# Designing a minibinder for a DUF4326 domain-containing protein

The target is a DUF4326 domain-containing protein from Actinomycetes.

Target sequence: MTPARRVQRRRRRGWRKPPGAIIVDRTSRYGNPFTVAAALATGAATTVAEAHQWCRDRYRQWLVGADPRDADVMVVGRTAFDRRWVRAHLHHLRGRTLCCSCPPRLACHADVLADLAERPPATTAGAGHASR

Starting binder sequence: NLARRYIKFFYELAAMDEEFEDAVAPVFAKYGKAGGSLSEEQLLEMMKELMKIYEKYKKEREEDEEDDDQ

Folding the sequences together gives this model.
């Protein structure tokens, strides 16, 4: 049996993080700074499911640098999220179960992290003359 | 306005706590459909819905904060 790629973190008696799993909710540096609450408050999304989709897609765009106007560091409440750190630590997520608070059937930035962590690193080769 | 102050607090809590955010998201979606401007009656109803969720959230947090061998 293959362990689940994504597991919902629960706050209830008896729940424990699966061995070797990595927390990627907003208590982690891998957290998503684009919040469901903000998507609903600004009208970027009108349903909860749409908000989760919007947040996942926005996280991907931010992390991969699709919009050059995006900042490297996003602040939510008192927590800063730095996409440069996430990029540098994607390799730690390879093959690991990722724990977030998102309901299992809803979109989650964990799926973006998993997708990017499993990609081969080859497309950035050749920089810096021979070494990049 | 007291209702607005409570709603702001709940919004800020949701930003810092994803479990709370998921619990209150349906309420934010319900009242967000009004295009952002809510009557005093709507604000009061929104606050009451959020308060009920918050009370349940606090109870669950207290259970999760029981001593871990302290």
């Amino acid at each position: 049996m293959t362990p689940a790629r994504r597991v919902q973190r629960r706050r209830r008696r008896g729940w424990r993080k699966p061995p070797g799993a990595i927390i990627v909710d907003r208590t982690s540096r891998y957290g998503n700074p684009f919040t469901v609450a903000a998507a609903l408050a600004t009208g970027a999304a009108t349903t909860v499911a749409e908000a989760h989709q919007w947040c996942r897609d926005r996280y991907r765009q931010w992390l991969v640098g699709a919009d050059p106007r995006d900042a490297d560091v996003m602040v939510v409440g008192r927590t800063a999220f730095d996409r440069r750190w996430v990029r540098a630590h994607l390799h730690h997520l390879r093959g690991r179960t990722l724990c977030c608070s998102c309901p299992p059937r809803l979109a989650c930035h964990a799926d973006v992290l998993a997708d990017l962590a499993e990609r081969p690193p080859a497309t950035t080769a050749g920089a810096g003359h021979a070494s990049r | 306005n007291l209702a607005r102050r409570y709603i702001k607090f709940f919004y800020e809590l949701a930003a810092m706590d994803e479990e709370f955010e998921d619990a209150v998201a349906p309420v934010f979606a319900k009242y967000g459909k009004a295009g952002g401007s809510l009557s005093e009656e709507q604000l009061l109803e929104m606050m009451k819905e959020l308060m009920k969720i918050y009370e349940k959230y606090k109870k669950e947090r207290e259970e999760d904060e029981e001593d871990d061998d302290q």

Every structure and outcome here is a computational prediction, untested by experiment.

## 1. What do serine at 15 and lysine at 29 do?

A15S with A29K is expected to reduce affinity sharply. In the starting binder, A15 hydrogen-bonds through its backbone to target R26, and A29 rests against target L40. The variant has no reliable pose. A charged lysine may suit that leucine poorly, but either substitution could be responsible.

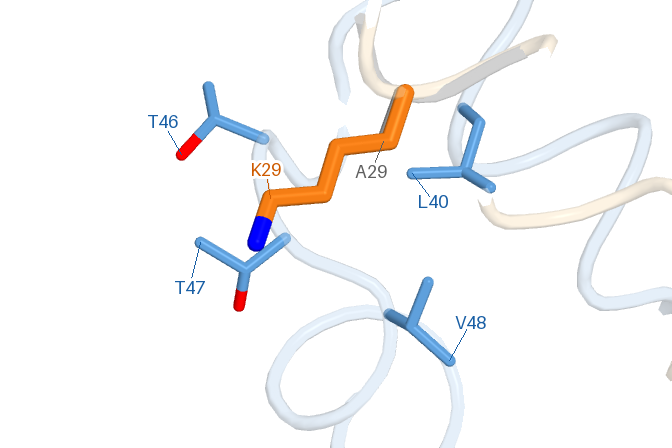
A29K overlaid on the earlier pose near L40, T46, T47 and V48, with the old side chain gray, the new one orange and target residues blue. These views use one predicted model apiece and draw its polar contacts as dashes; the text counts only contacts that most of the models share.

## 2. How do isoleucine at 21 and lysine at 61 fare?

With E21I and R61K, predicted binding is greatly reduced. Binder E21 forms a salt bridge with target R26 and hydrogen-bonds to the backbone of target V36 and A37, while binder R61 lies against target R11. The model cannot place this variant with confidence. R61K keeps its charge, so the missing carboxylate at 21 is the likelier cause.

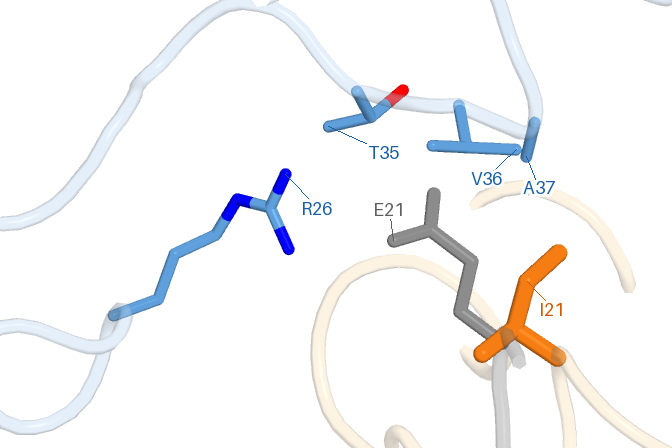
E21I beside target R26, T35, V36 and A37.

## 3. What about leucine at 29 and asparagine at 69?

A29L with D69N is expected to enhance affinity, and this variant becomes the running best. Where alanine reaches only target L40, leucine also meets T46 and T47. Binder D17 and E19 gain salt bridges to target R11 and R10, respectively, though binder F28 leaves L40 and Y11 leaves target A38. Position 69 has no lasting contact either way, so fuller packing at 29 is a plausible but unisolated explanation.

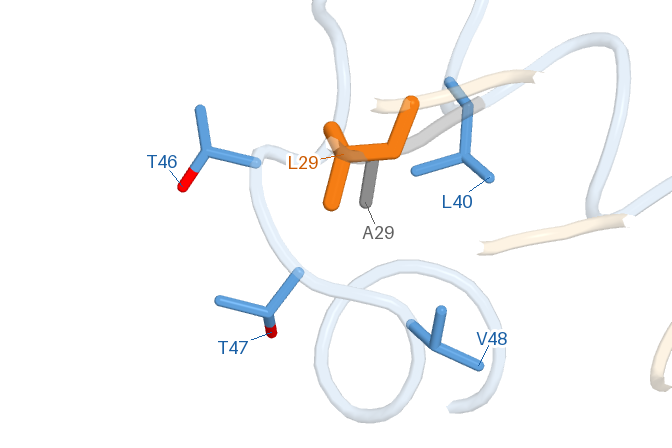
A29L among target L40, T46, T47 and V48.

## 4. What happens with aspartate at 19 and glutamine at 22?

The modelled interface deteriorates badly with E19D and D22Q. Binder E19 pairs with target R10 and hydrogen-bonds to the backbone of R11, whereas the shorter aspartate only grazes R11 and S101. Binder Q22 trades aspartate's hydrogen bond to target H52 for one to the S101 backbone and leans on P103. Both changes could contribute.

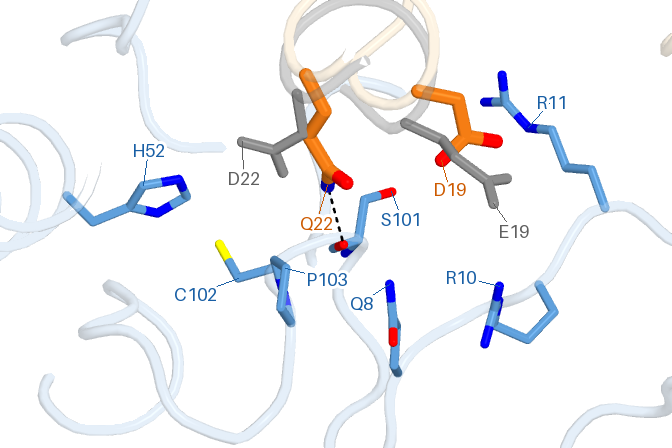
E19D and D22Q near target R10, R11, H52, S101 and P103.

## 5. How do threonine at 25 and phenylalanine at 61 behave?

The A25T and R61F variant is expected to be a much weaker binder. Binder A25 sits against target V48, but threonine meets A37 and L40 instead. The pose shifts, and binder A14 loses its backbone hydrogen bond to target R26. F61 still touches target R11, now without a like charge, which suggests that crowding by the branched threonine may be the problem.

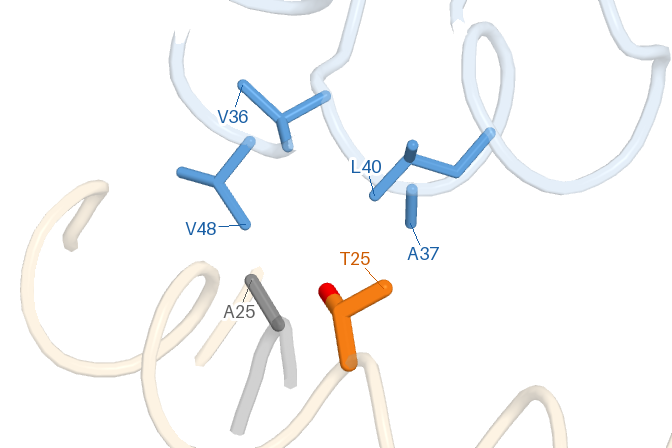
A25T near target V36, A37, L40 and V48.

## 6. Does the hydroxyl at 11 matter?

Y11F greatly reduces predicted binding. The binder's tyrosine rests on target A37, which phenylalanine only brushes, and binder E19 loses its packing against target R11. The hydroxyl has no evident hydrogen bond to the target, so the contacts leave the size of the drop unexplained.

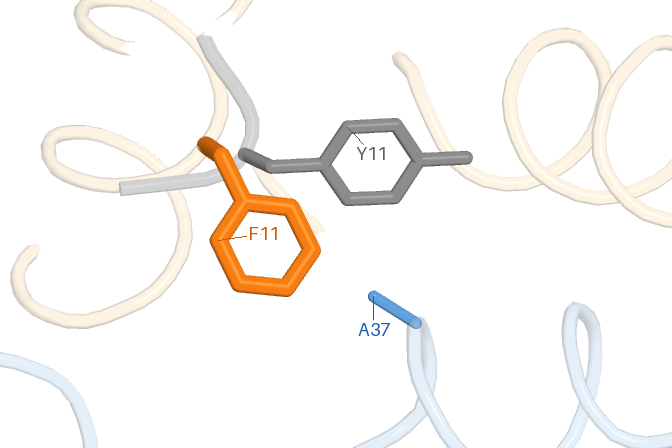
Y11F next to target A37.

## 7. What follows from isoleucine at 22 and asparagine at 28?

D22I with F28N is expected to reduce affinity steeply, and no dependable pose emerges. Isoleucine cannot replace binder D22's hydrogen bond to target H52, and asparagine lacks the ring that binder F28 lays against target A37. Either loss could account for the result.

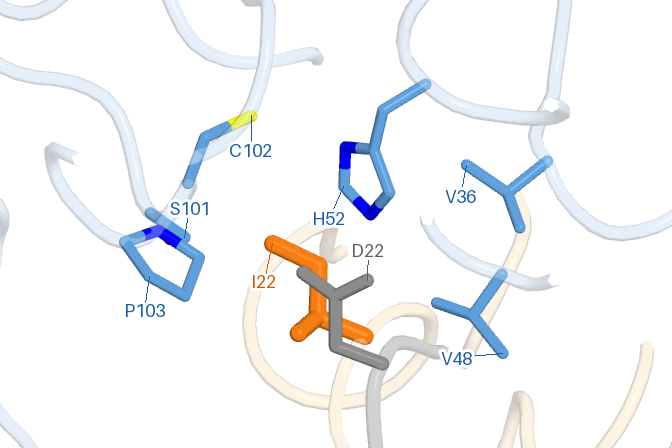
D22I near target V48, H52, S101 and P103.

## 8. How does tryptophan do at 67?

With D67W, the modelled interface deteriorates. Binder D67 forms a salt bridge with target R13, while tryptophan lies against R16 instead. Aromatic rings can stack on arginine, but here that seems a poor exchange for a charge pair.

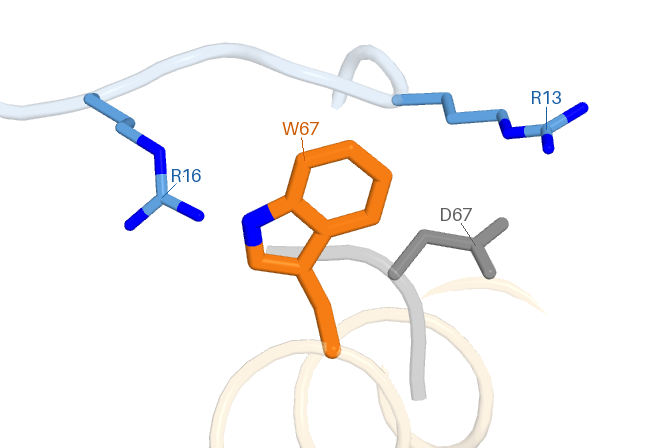
D67W with target R13 and R16.

## 9. What about isoleucine at 21 with tyrosine at 70?

Predicted binding is far lower with E21I and Q70Y. Again the pose is uncertain. Binder Q70 has no persistent target contact to lose, so suspicion returns to binder E21: isoleucine can neither pair with target R26 nor accept hydrogen bonds from the V36 and A37 backbone.

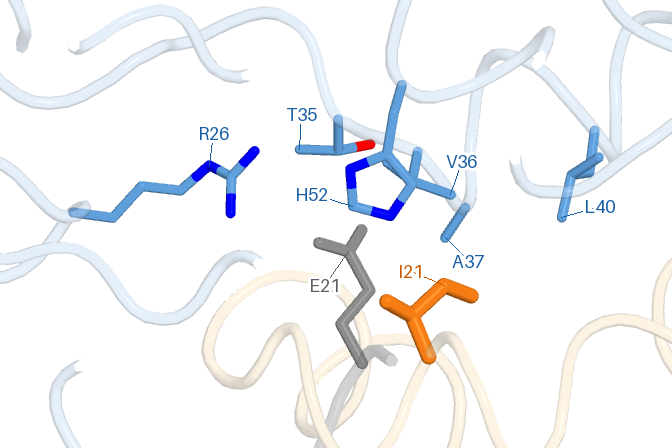
E21I near target R26, V36, A37 and H52.

## 10. What does glutamine at 22 do alone?

D22Q is expected to give a weaker binder. As in variant 4, the hydrogen bond to target H52 gives way to contacts with S101 and P103, and here binder A25 also comes off target V48. The drop is smaller than in variant 4, implying that E19D carries its own cost.

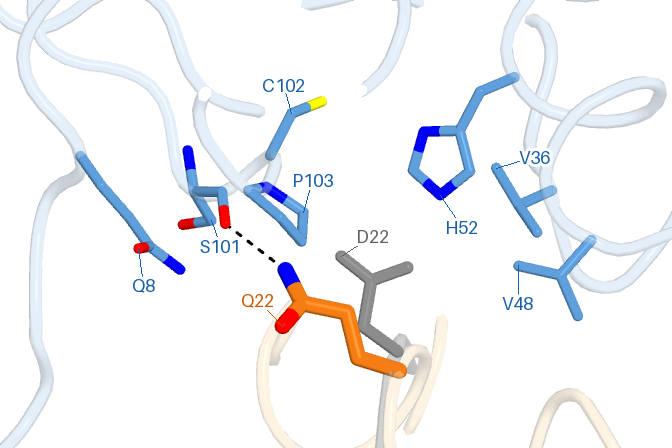
D22Q among target V48, H52, S101 and P103.

## 11. How does glutamine fare at 15?

A15Q is expected to reduce affinity substantially. The binder keeps its backbone hydrogen bond to target R26, and glutamine adds a hydrogen bond to T35 and packing against T35 and V76. These contacts do not explain the loss, although confining a long polar side chain may cost more than it returns.

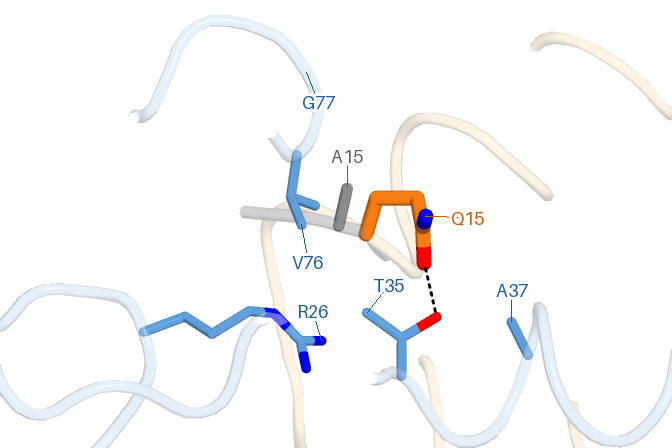
A15Q near target R26, T35 and V76.

## 12. Does the charge at 18 matter?

With E18Q, the modelled interface deteriorates severely. Binder E18 forms a salt bridge with target R26 despite lying near the negative D25. Neutral glutamine moves to target H52, S101 and C102, the pose shifts, and binder E19 and A25 lose their hold on target R11 and V48. The attraction to R26 apparently outweighs any repulsion from D25.

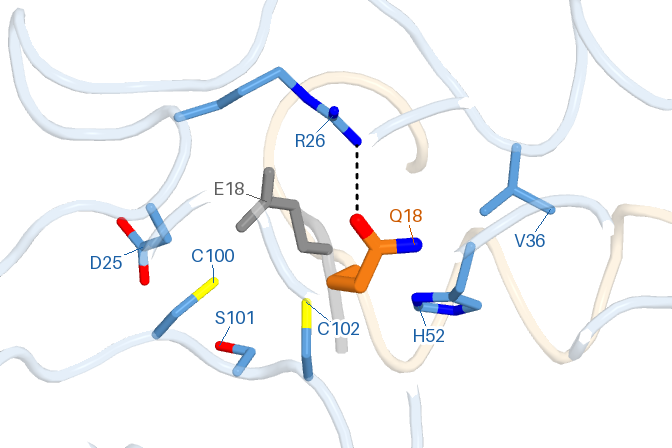
E18Q with target D25, R26, H52, S101 and C102.

## 13. What do leucine at 17 and glutamine at 21 do?

D17L with E21Q leaves predicted binding greatly reduced. Together they remove the charges that pair binder D17 with target R11 and binder E21 with target R26, and no convincing pose remains. Glutamine can still hydrogen-bond, so charge appears to matter, though this variant cannot show at which position.

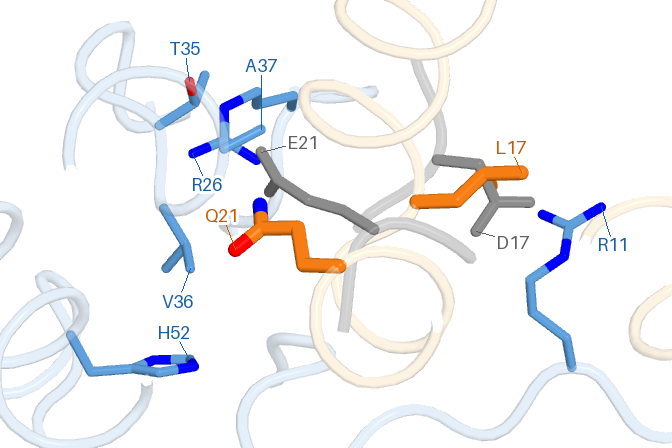
D17L and E21Q near target R11, R26, V36 and A37.

## 14. How does tyrosine behave at 64?

D64Y is expected to enhance affinity and becomes the running best. Binder D64 hydrogen-bonds to the backbone of target R12 and R13, whereas tyrosine lies against R11 and R12. Binder D67 gains a salt bridge to target R16 and a hydrogen bond to the G14 backbone, while binder E19 loses its salt bridge to target R10. The ring probably offers the long arginine side chains a broad surface and helps the binder's third helix settle.

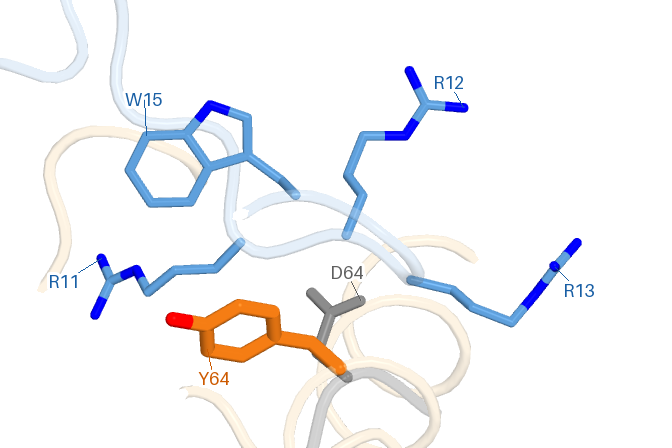
D64Y beside target R11, R12, R13 and W15.

## 15. What does glutamine at 15 do alongside Y64?

On this background, A15Q is expected to make a weaker binder. Glutamine again reaches target T35 and V76 and keeps the backbone bond to R26, but binder D67 loses its hydrogen bond to target G14. The contacts offer little explanation, yet both tests favor alanine.

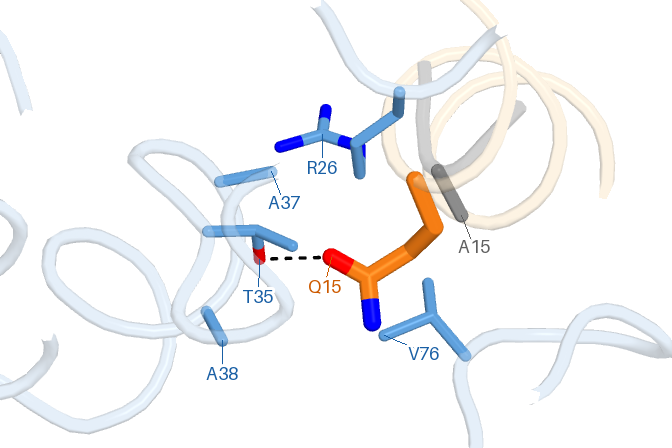
A15Q with target R26, T35, A37 and V76.

## 16. What about glutamines at 22 and 68?

With D22Q and D68Q, predicted binding is improved, and both substitutions are kept. Binder D68 only skims target R16, whereas Q68 packs against it and hydrogen-bonds to the W15 backbone. This time binder Q22 retains the hydrogen bond to target H52 while adding P103. Since D22Q alone fares worse in variant 10, the gain may come from Q68 or depend on Y64, but no variant separates these possibilities.

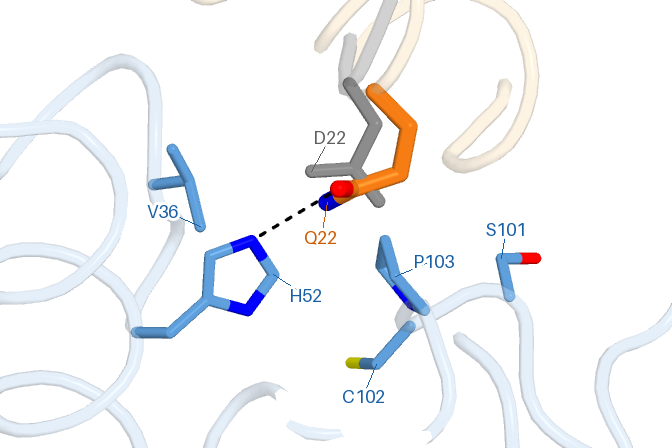
D22Q near target H52, S101, C102 and P103.

## What does this target want from a binder?

The best design overall is variant 16, carrying D22Q, A29L, D64Y, D68Q and D69N. It has a confidently modelled interface and is expected to be a much stronger binder than the starting design.

Final binder sequence: NLARRYIKFFYELAAMDEEFEQAVAPVFLKYGKAGGSLSEEQLLEMMKELMKIYEKYKKEREEYEEDQNQ

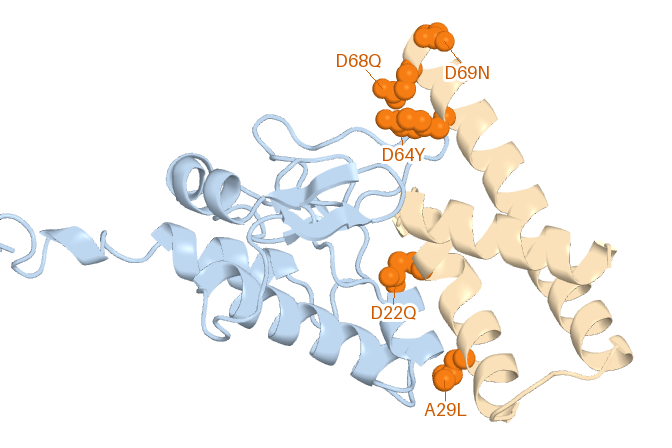
The final complex, with the target pale blue, the binder pale orange and side chains that differ from the start as orange spheres.

The predictions favor acidic side chains facing the target's arginines: binder E18 and E21 at R26, D17 and E19 at R11, and D67 at R13 and R16. Only positions 18 and 67 are tested alone, but every variant removing one of these charges fares worse. Binder A14 and A15 also hold target R26 through their backbones, and position 22 seems best served by a polar side chain that reaches target H52.

Around those anchors, the models favor nonpolar packing, with binder A25 on target V48, F28 on A37 and L29 across L40, T46 and T47. Along the target's R11 to R16 loop, they favor tyrosine at binder position 64 and, less certainly, glutamine at 68.

They disfavor neutralizing the binder's acidic anchors, glutamine at 15 and phenylalanine at 11. Paired substitutions also caution against shortening E19, enlarging A25 or placing polar side chains at 28 and 29.